# Mutational analysis of a nanobody designed against NapD

Target, the chaperone NapD from Telmatospirillum: MSPKGPTSVRIGKFVEEEHRRWRDEGANLCGVLVLADPDRAQGVGAALAAMPGIEVHRIEDDGRLIVTIEDTDEEWAGQILTRLPTVEGVLATSLVYHHCE

Starting binder, a 126-residue nanobody (VHH): QVQLVESGGGLVQPGGSLRLSCAASGSIYRLNLRGWYRQAPGKQRELVAHINSIGYTTYADSVKGRFTISRDNAKNTVYLQMNSLKPEDTAVYYCNENAFELSSSGKTLTYLGDSWGQGTQVTVSS

A model of the two together, with the target as the first chain:
């Protein structure tokens, strides 16, 4: 089946696949673009940075935040990724990149 | 610098379909997040859909199930198939790219910035 079939892979399905691979293959690192209201972006950045496993690399004036997520002792990166939409002020999350070592 | 050119906008009746295209040229970055945003008069620009370099997607709730984003890497082009269009979908649609660079180890992600197209008008009206 073509990797570009008529249905694009949803981020939720990606997280399920990464959980399976993490058990077998090693530690995970995810690059994520987080979209927030511009007026709330600094506060969202602070909230994300307080979450174990998350590092905030960039906050753009228009509300885009560039973050990375790594496994913690308590959660793997995929679980952390699925909780990002619950952070107040987050409008959307988009996976940029995943690395497994 | 990446240059983005949108096409495919127009006037359609409710329930109709349109397919938007966004062709990229210039400096093409291997690791990118491409997408579509839209802005209706008097409203903030909002995300419609994103697609990353390997095809993973994110959709706004308002378009899920009706719109499909896809990409053709050979043509450096991203598409937005819009079905079951509603008057609420009326907006200027903008193509966007966020470019990234990975360290050789794959452990450091650097954001290189973004590029935007000029926009294409989509009008859904009886």
């Amino acid at each position: 089946m073509s990797p570009k079939g008529p249905t694009s892979v949803r981020i939720g399905k990606f997280v399920e696949e990464e959980h399976r691979r993490w058990r077998d293959e090693g530690a995970n690192l995810c690059g994520v673009l987080v979209l927030a209201d511009p007026d709330r972006a600094q506060g969202v950045g602070a909230a994300l940075a307080a979450m174990p496993g998350i590092e905030v690399h960039r906050i753009e004036d228009d509300g885009r935040l560039i973050v990375t997520i790594e496994d913690t002792d308590e959660e793997w990166a995929g679980q952390i990724l699925t909780r990002l939409p619950t952070v107040e002020g987050v409008l959307a999350t988009s996976l940029v990149y995943h690395h497994c070592e | 610098q990446v240059q983005l050119v949108e096409s495919g906008g127009g006037l359609v009746q409710p329930g109709g379909s349109l397919r938007l295209s966004c062709a990229a040229s210039g400096s093409i970055y291997r690791l990118n997040l491409r997408g579509w945003y839209r802005q209706a008069p008097g409203k903030q620009r909002e995300l419609v859909a994103h697609i990353n370099s390997i095809g993973y997607t994110t959709y706004a709730d308002s378009v899920k199930g009706r719109f499909t984003i896809s990409r053709d890497n050979a043509k450096n082009t991203v598409y937005l198939q819009m079905n079951s269009l509603k008057p609420e979908d009326t907006a200027v649609y903008y193509c966007n790219e966020n470019a990234f660079e990975l360290s050789s180890s794959g452990k450091t992600l650097t954001y290189l910035g973004d590029s935007w197209g000029q926009g294409t008008q989509v009008t859904v009206s009886s």

The site lay mainly on the β-strands of NapD. It included the nonpolar target residues Leu33, Leu35, Ile66 and Val96, the aromatic Tyr97, the polar Ser94, and a charged patch of Arg58, Glu60, Asp62 and Arg64. The nanobody met this surface with all three CDR loops and part of its framework.

All structures were modeled, and every effect on binding is a prediction drawn from them rather than a measurement. Each step mutated the running best, initially the starting binder, and was compared with it. Numbering is sequential along each chain and follows no antibody scheme. Below, residues belong to the binder unless attributed to NapD or the target.

## Step 1: F100S/L102V

The bottom line on F100S/L102V was much poorer predicted binding. In CDR3, Phe100 had rested against target Ile66 and Val96, and Leu102 against target Tyr97. The variant could not be placed reliably and was dropped. Replacing a large ring with a small polar group may have uncovered a hydrophobic patch, although the mutations were not tested separately.

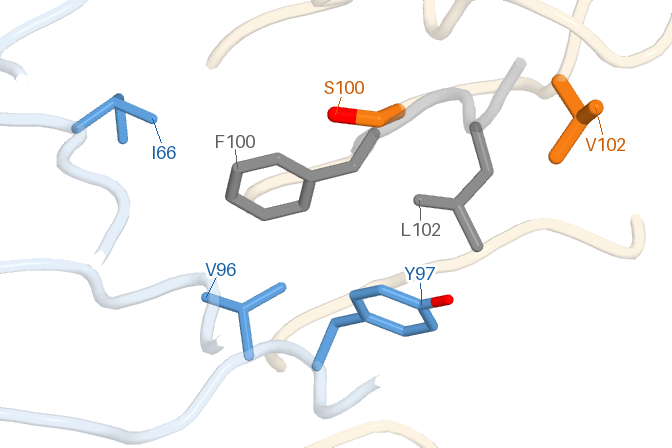
F100S/L102V overlaid on the earlier pose, with old side chains in gray, new ones in orange, and target Ile66, Val96 and Tyr97 in blue. Here and below, any dashes link polar atoms that lie close in one sampled model; some don't hold up in repeat predictions, and the text doesn't count them.

## Step 2: N52K/T57W

Edited by N52K/T57W, the binder was expected to bind far less strongly. In CDR2, Asn52 had hydrogen-bonded to the backbone of target Leu95 and touched target Val96, while Thr57 had bonded to the backbone of target Val9. No dependable pose emerged, and the pair was discarded. Short polar side chains suit close approaches to a backbone, where lysine or tryptophan may have been too bulky.

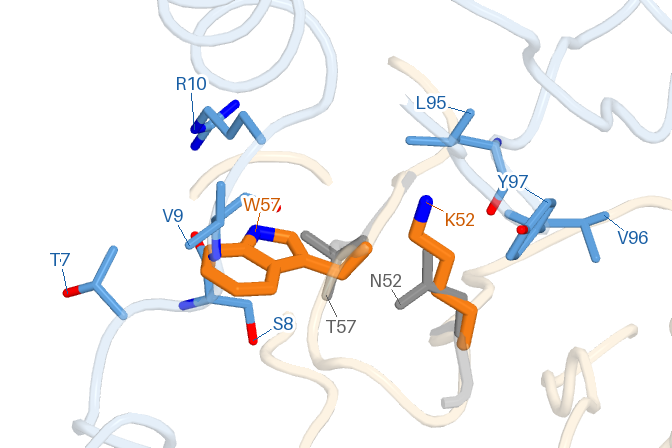
N52K/T57W overlaid on the earlier pose, near target Ser8, Val9, Leu95 and Val96.

## Step 3: T108V/D114V

With T108V/D114V applied in CDR3, predicted binding was enhanced, and this variant became the running best. Position 108 made no lasting target contact before or after. Asp114 had formed a salt bridge with target Arg64 but also lay near the like-charged target Asp62; Val114 kept only a nonpolar contact with the arginine. Relief of repulsion may have outweighed the lost bridge, though neither mutation was isolated.

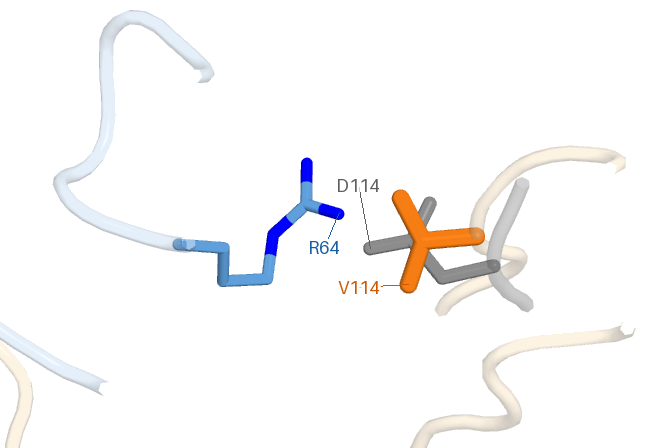
D114V beside target Arg64.

## Step 4: L102P/K107R

Binding was evaluated for L102P/K107R, which in the model neither helped nor hurt. Pro102 gave up the leucine's contact with target Tyr97. Arg107 kept the lysine's salt bridge to target Glu101 and added one to target Glu70, while the Ser105 backbone bonded to target His99. Gains and losses in CDR3 may have cancelled, and the running best was unchanged.

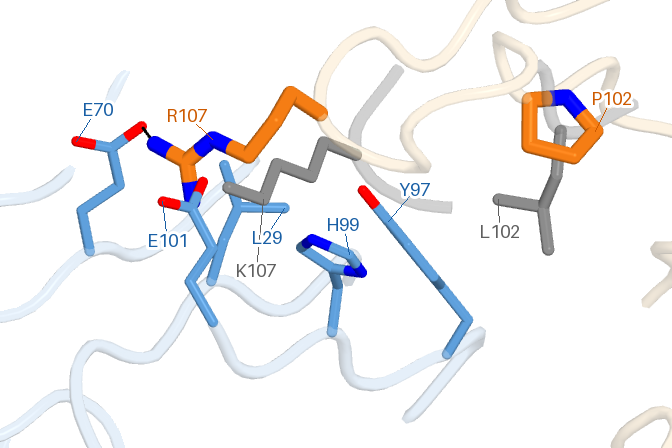
L102P/K107R with target Glu70, Tyr97, His99 and Glu101.

## Step 5: N98D

For N98D, the predicted result was improved binding, and the mutation was carried forward. Asn98 in CDR3 had touched target Leu33 and hydrogen-bonded to target Arg64. Aspartate, similar in size but charged, formed a salt bridge with that arginine, which also gained a hydrogen bond from framework Tyr37. This pairing apparently outweighed the contacts lost by Tyr111 with target Arg58 and Arg64, and by Val114 with the latter.

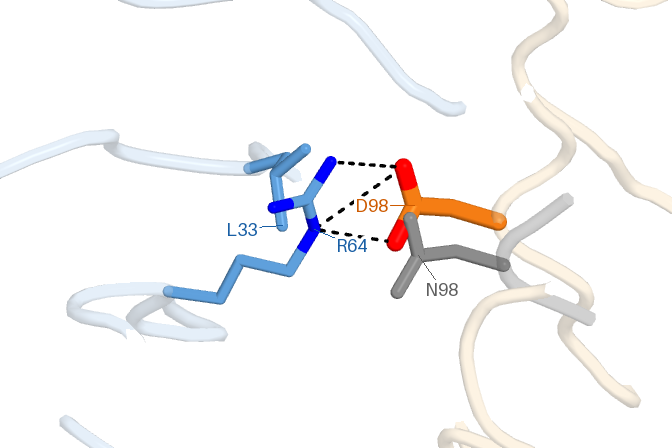
N98D with target Leu33 and Arg64.

## Step 6: K107H/L109V

A binder carrying K107H/L109V was expected to bind about as strongly as the running best, and did not replace it. His107 made a hydrogen bond to target Glu101 in place of the lysine's salt bridge. Val109, like the leucine before it, leaned on target Tyr97. Both CDR3 positions thus kept their partners, which may explain the tolerance.

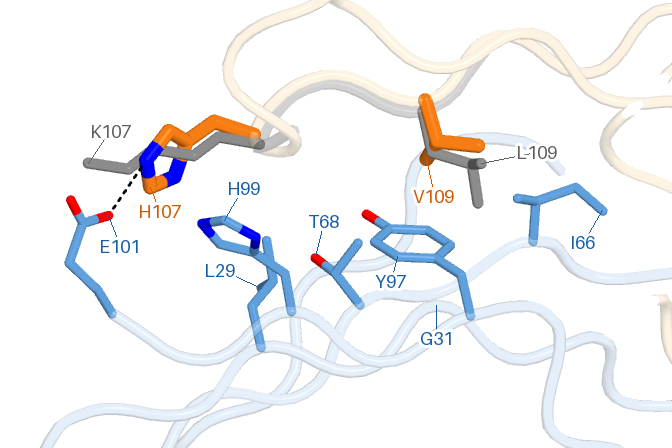
K107H/L109V with target residues including Tyr97 and Glu101.

## Step 7: I54E/Y56G

With I54E/Y56G in CDR2, binding was presumably maintained, and the running best stood. Neither isoleucine nor glutamate at position 54 engaged the target steadily. Gly56 lost the tyrosine's packing against target Phe14 and Leu95, and the pose shifted. The lack of a penalty suggested that this ring contributed little.

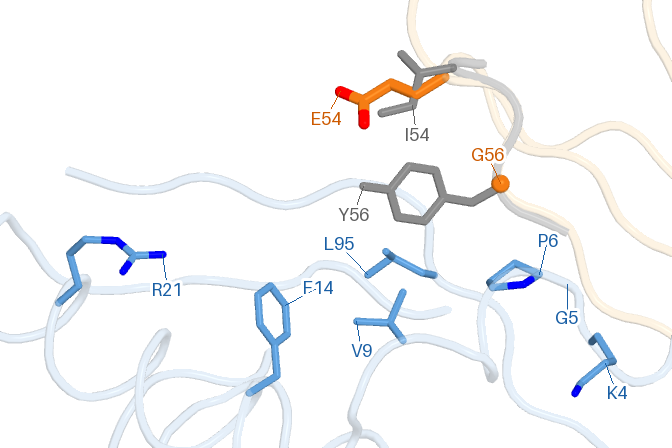
I54E/Y56G near target Val9, Phe14, Arg21 and Leu95.

## Step 8: V114P

On evaluation, V114P hurt predicted binding and was not kept. Val114 had only grazed target Asp62 and Arg64, and proline grazed the aspartate alone. Elsewhere, Thr57 gained contact with target Ser8, and the Gly106 backbone bonded to target Tyr97. These contacts did not explain the decline; proline may have constrained the base of CDR3 unfavorably.

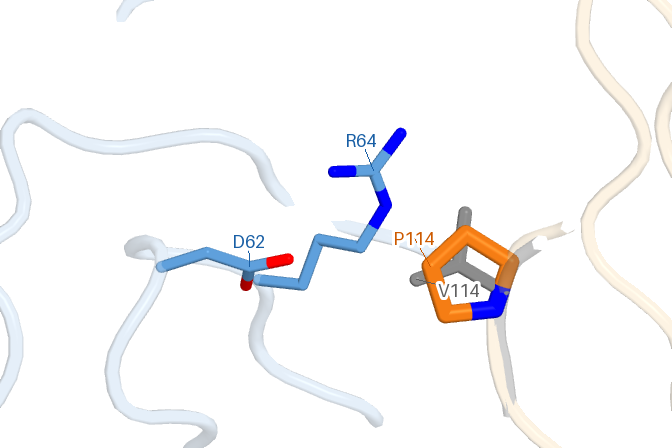
V114P with target Asp62 and Arg64.

## Step 9: Y56S

The bottom line on Y56S was that modeled binding was essentially unaffected, so the running best remained. Serine lost the tyrosine's contacts with target Phe14 and Leu95 and made no steady replacement. Together with step 7, this indicated that a visible aromatic contact can be dispensable.

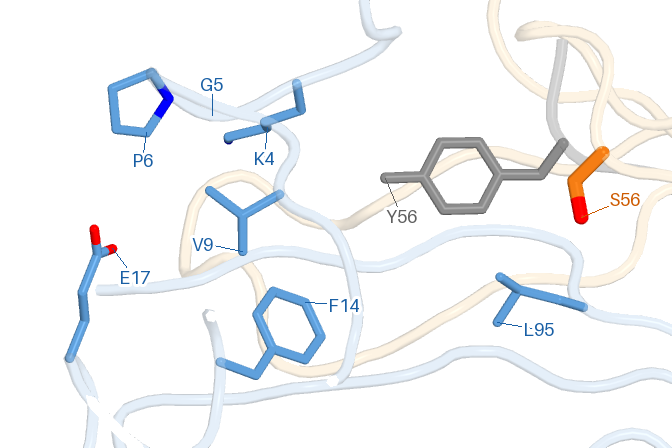
Y56S near target Val9, Phe14, Glu17 and Leu95.

## Step 10: Y111S

Edited by Y111S, the binder was predicted to bind less strongly, and the mutation was rejected. Tyr111 in CDR3 had covered target Glu60 and Ile66, whereas serine offered a hydrogen bond to target Arg64. Leu109 traded target Tyr97 for Gly31, Ile66 and Val96. The Tyr37 bond to target Arg64 and the Lys107 bridge to target Glu101 both disappeared. The ring probably supported neighboring interactions as well as covering the target.

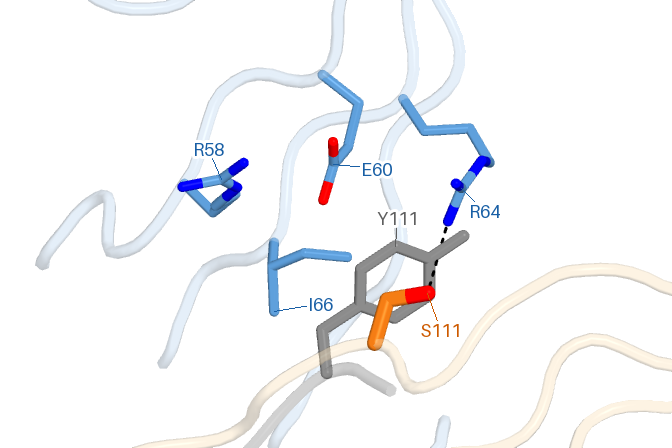
Y111S with target Arg58, Glu60, Arg64 and Ile66.

## Step 11: Y111R

With Y111R applied, predicted binding was reduced, and Tyr111 stayed. Arginine preserved contact with target Glu60 and Ile66 and formed a salt bridge with target Asp62, but brought positive charge next to target Arg64. Despite some gains elsewhere, Asp98 and Lys107 lost their salt bridges, and Phe100 lost target Ile66. With serine also unfavorable, the position appeared to need a side chain that was both large and uncharged.

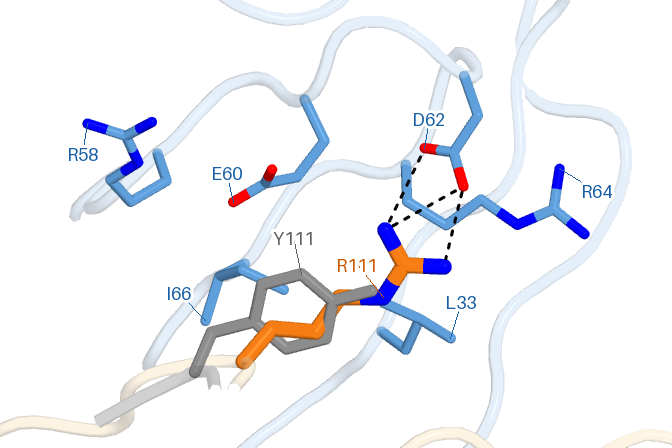
Y111R with target Glu60, Asp62, Arg64 and Ile66.

## Step 12: L33I/V114I

When L33I/V114I was evaluated, it hurt modeled binding and was set aside. In CDR1, Ile33 retained the leucine's contacts with target Leu33 and Ser94 and added target Val96. Ile114 settled against target Arg64, which valine had only brushed. Asp98 and Leu109 also gained packing, while His50 lost its packing against target Ser94. The mostly increased contact did not account for the decline, and neither mutation could be singled out.

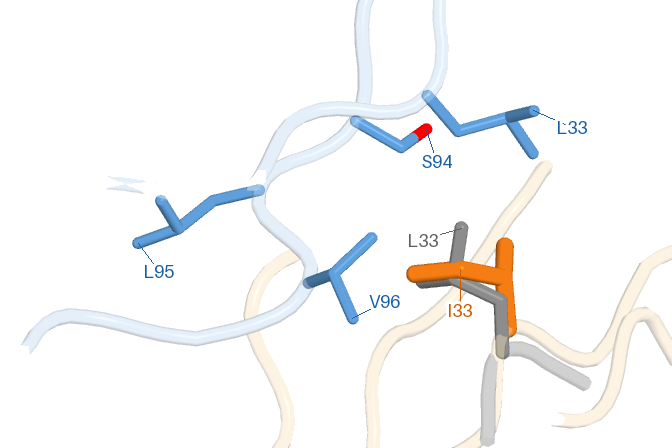
L33I with target Leu33, Ser94, Leu95 and Val96.

## Step 13: L102R/L109I

The computed verdict on L102R/L109I was improved binding, making this the running best. Arg102 lay against target Tyr97, as leucine had. Ile109 extended its predecessor's contact with that tyrosine to target His57, Ile66 and Thr68. The Gly106 backbone bonded to target Tyr97, and Lys107 exchanged its bridge to target Glu101 for contact with target Leu29. A closer fit of branched isoleucine to the strands was a plausible cause, but Arg102 may have contributed.

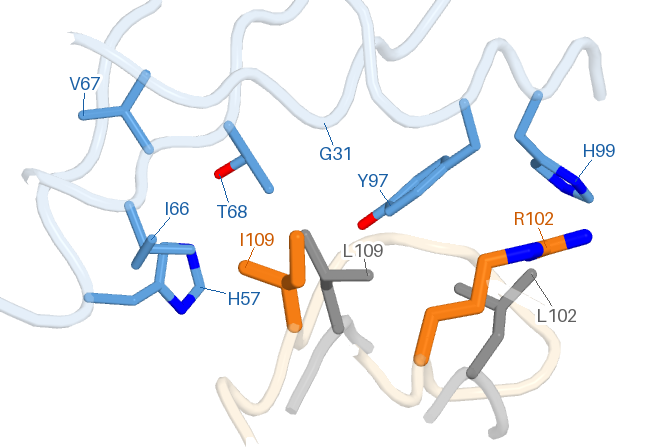
L102R/L109I with target His57, Ile66, Thr68 and Tyr97.

## Step 14: L33P

A binder carrying L33P was expected to bind far less strongly, and Leu33 was retained. Proline touched the same target residues as leucine: Leu33, Ser94 and Val96. However, the pose moved. CDR2 picked up contacts, but Leu31 left target Val96 and Tyr97, and Tyr37 left target Leu35. Proline's rigid ring and missing amide hydrogen may have distorted CDR1 at the heart of the interface.

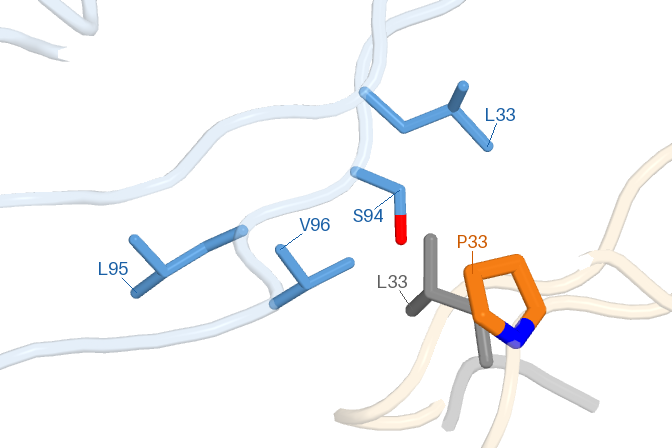
L33P with target Leu33, Ser94, Leu95 and Val96.

## Step 15: L33Y/S104P

With L33Y/S104P, predicted binding was sharply reduced, and the pair was discarded. Leu33 had nestled among target Leu33, Ser94 and Val96, whereas Ser104 in CDR3 had only skimmed target His99. Modeling gave no trustworthy pose. Tyrosine may have overfilled the leucine's space, although an effect of proline on CDR3 could not be excluded.

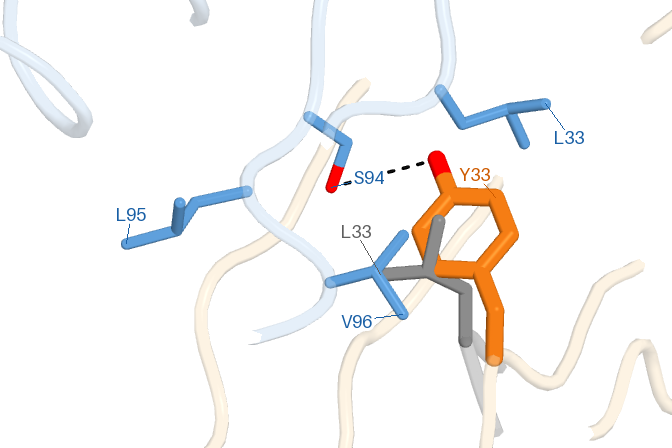
L33Y overlaid on the earlier pose, with target Leu33, Ser94 and Val96.

## Step 16: L33K

Evaluation of L33K showed that it greatly hurt predicted binding, leaving the running best unchanged. The placement of this variant was also uncertain. Lysine would bring a charge among target Leu33, Ser94 and Val96, none of which could neutralize it. All substitutions here were consistent with a preference for leucine's shape and nonpolar character.

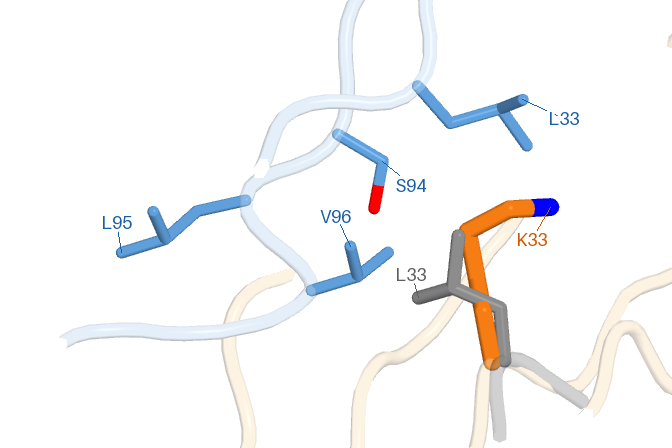
L33K overlaid on the earlier pose, with target Leu33, Ser94 and Val96.

## Step 17: L31I/I109L

For L31I/I109L, the bottom line was poorer predicted binding, and neither mutation was kept. Leu31 in CDR1 had lain against target Val96 and Tyr97, but isoleucine scarcely reached the valine. Leu109 kept target Ile66 and Tyr97 and gained Gly31, but lost His57 and Thr68. Either loss of packing could have been responsible, suggesting that even these isomers were not freely interchangeable.

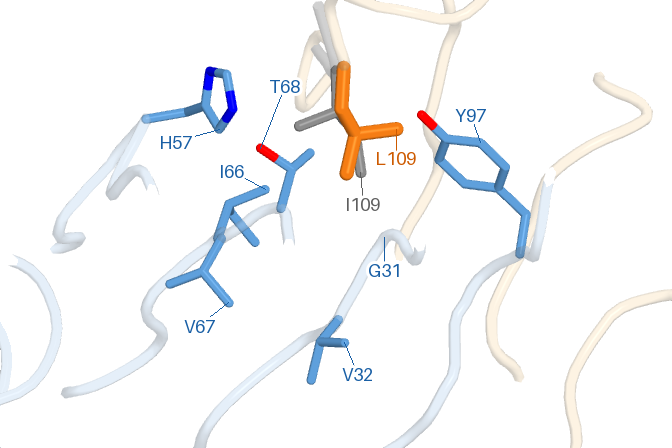
I109L with target Gly31, His57, Ile66, Thr68 and Tyr97.

## Step 18: S104H

Edited by S104H, the binder was expected to bind about as strongly, and the running best was retained. Histidine, like serine, made only glancing contact with target His99. This part of CDR3 probably lay too far from the surface for the larger side chain to matter.

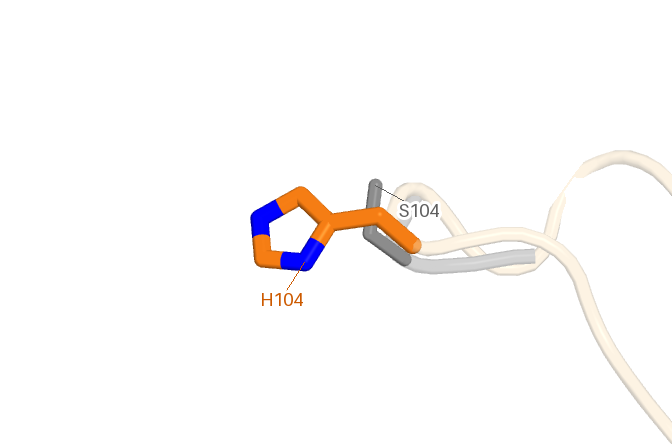
S104H, with no target residue near enough to be drawn.

## Step 19: N52W/Y56S

With N52W/Y56S applied, predicted binding was greatly reduced, and the variant was rejected. Asn52 had bonded to the backbone of target Leu95, a residue that Tyr56 also touched. No reliable complex was obtained. Because Y56S alone had been tolerated in an earlier running best, tryptophan was the likelier cause. As with lysine in step 2, a larger side chain may have obstructed the approach to the target backbone.

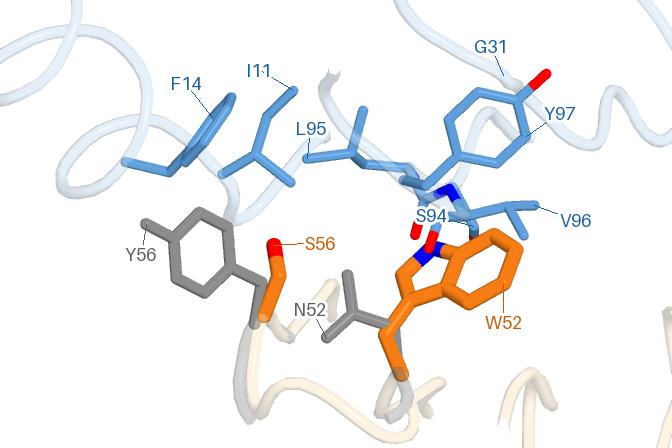
N52W/Y56S overlaid on the earlier pose, near target Phe14, Ser94, Leu95 and Val96.

## Final design

The best design overall came from step 13 and carried N98D/L102R/T108V/L109I/D114V, all in CDR3. It was predicted to bind far better than the starting binder, with a confidently modeled interface.

Final sequence: QVQLVESGGGLVQPGGSLRLSCAASGSIYRLNLRGWYRQAPGKQRELVAHINSIGYTTYADSVKGRFTISRDNAKNTVYLQMNSLKPEDTAVYYCNEDAFERSSSGKVITYLGVSWGQGTQVTVSS

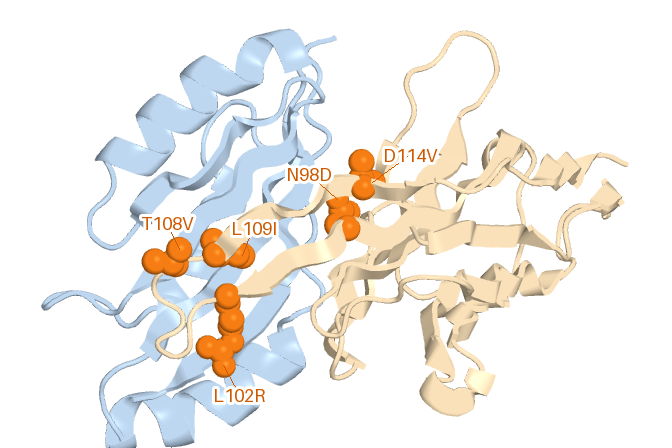
The final complex, with the target in pale blue, the binder in pale orange, and side chains differing from the start as orange spheres.

## What NapD wants from a binder

The predictions favored close nonpolar coverage of target Leu33, Ile66, Val96 and Tyr97. Leu33 of the binder and the uncharged ring of Tyr111 had direct support from single mutations, while Leu31, Phe100 and Ile109 were supported by paired ones. Polar anchors completed the site: Asp98, assisted by Tyr37, paired with target Arg64, and the small Asn52 bonded to the backbone of target Leu95. His50 and Thr58 bonded to target Ser94 but were never varied.

The models disfavored proline, lysine and probably tyrosine at position 33, bulk at 52, serine or arginine at 111, and proline at 114. A negative charge appeared better placed at 98 than at 114, near target Asp62. Positions 54, 56, 104 and 107 tolerated the substitutions seen in the neutral steps, and extra contacts alone did not ensure better predicted binding.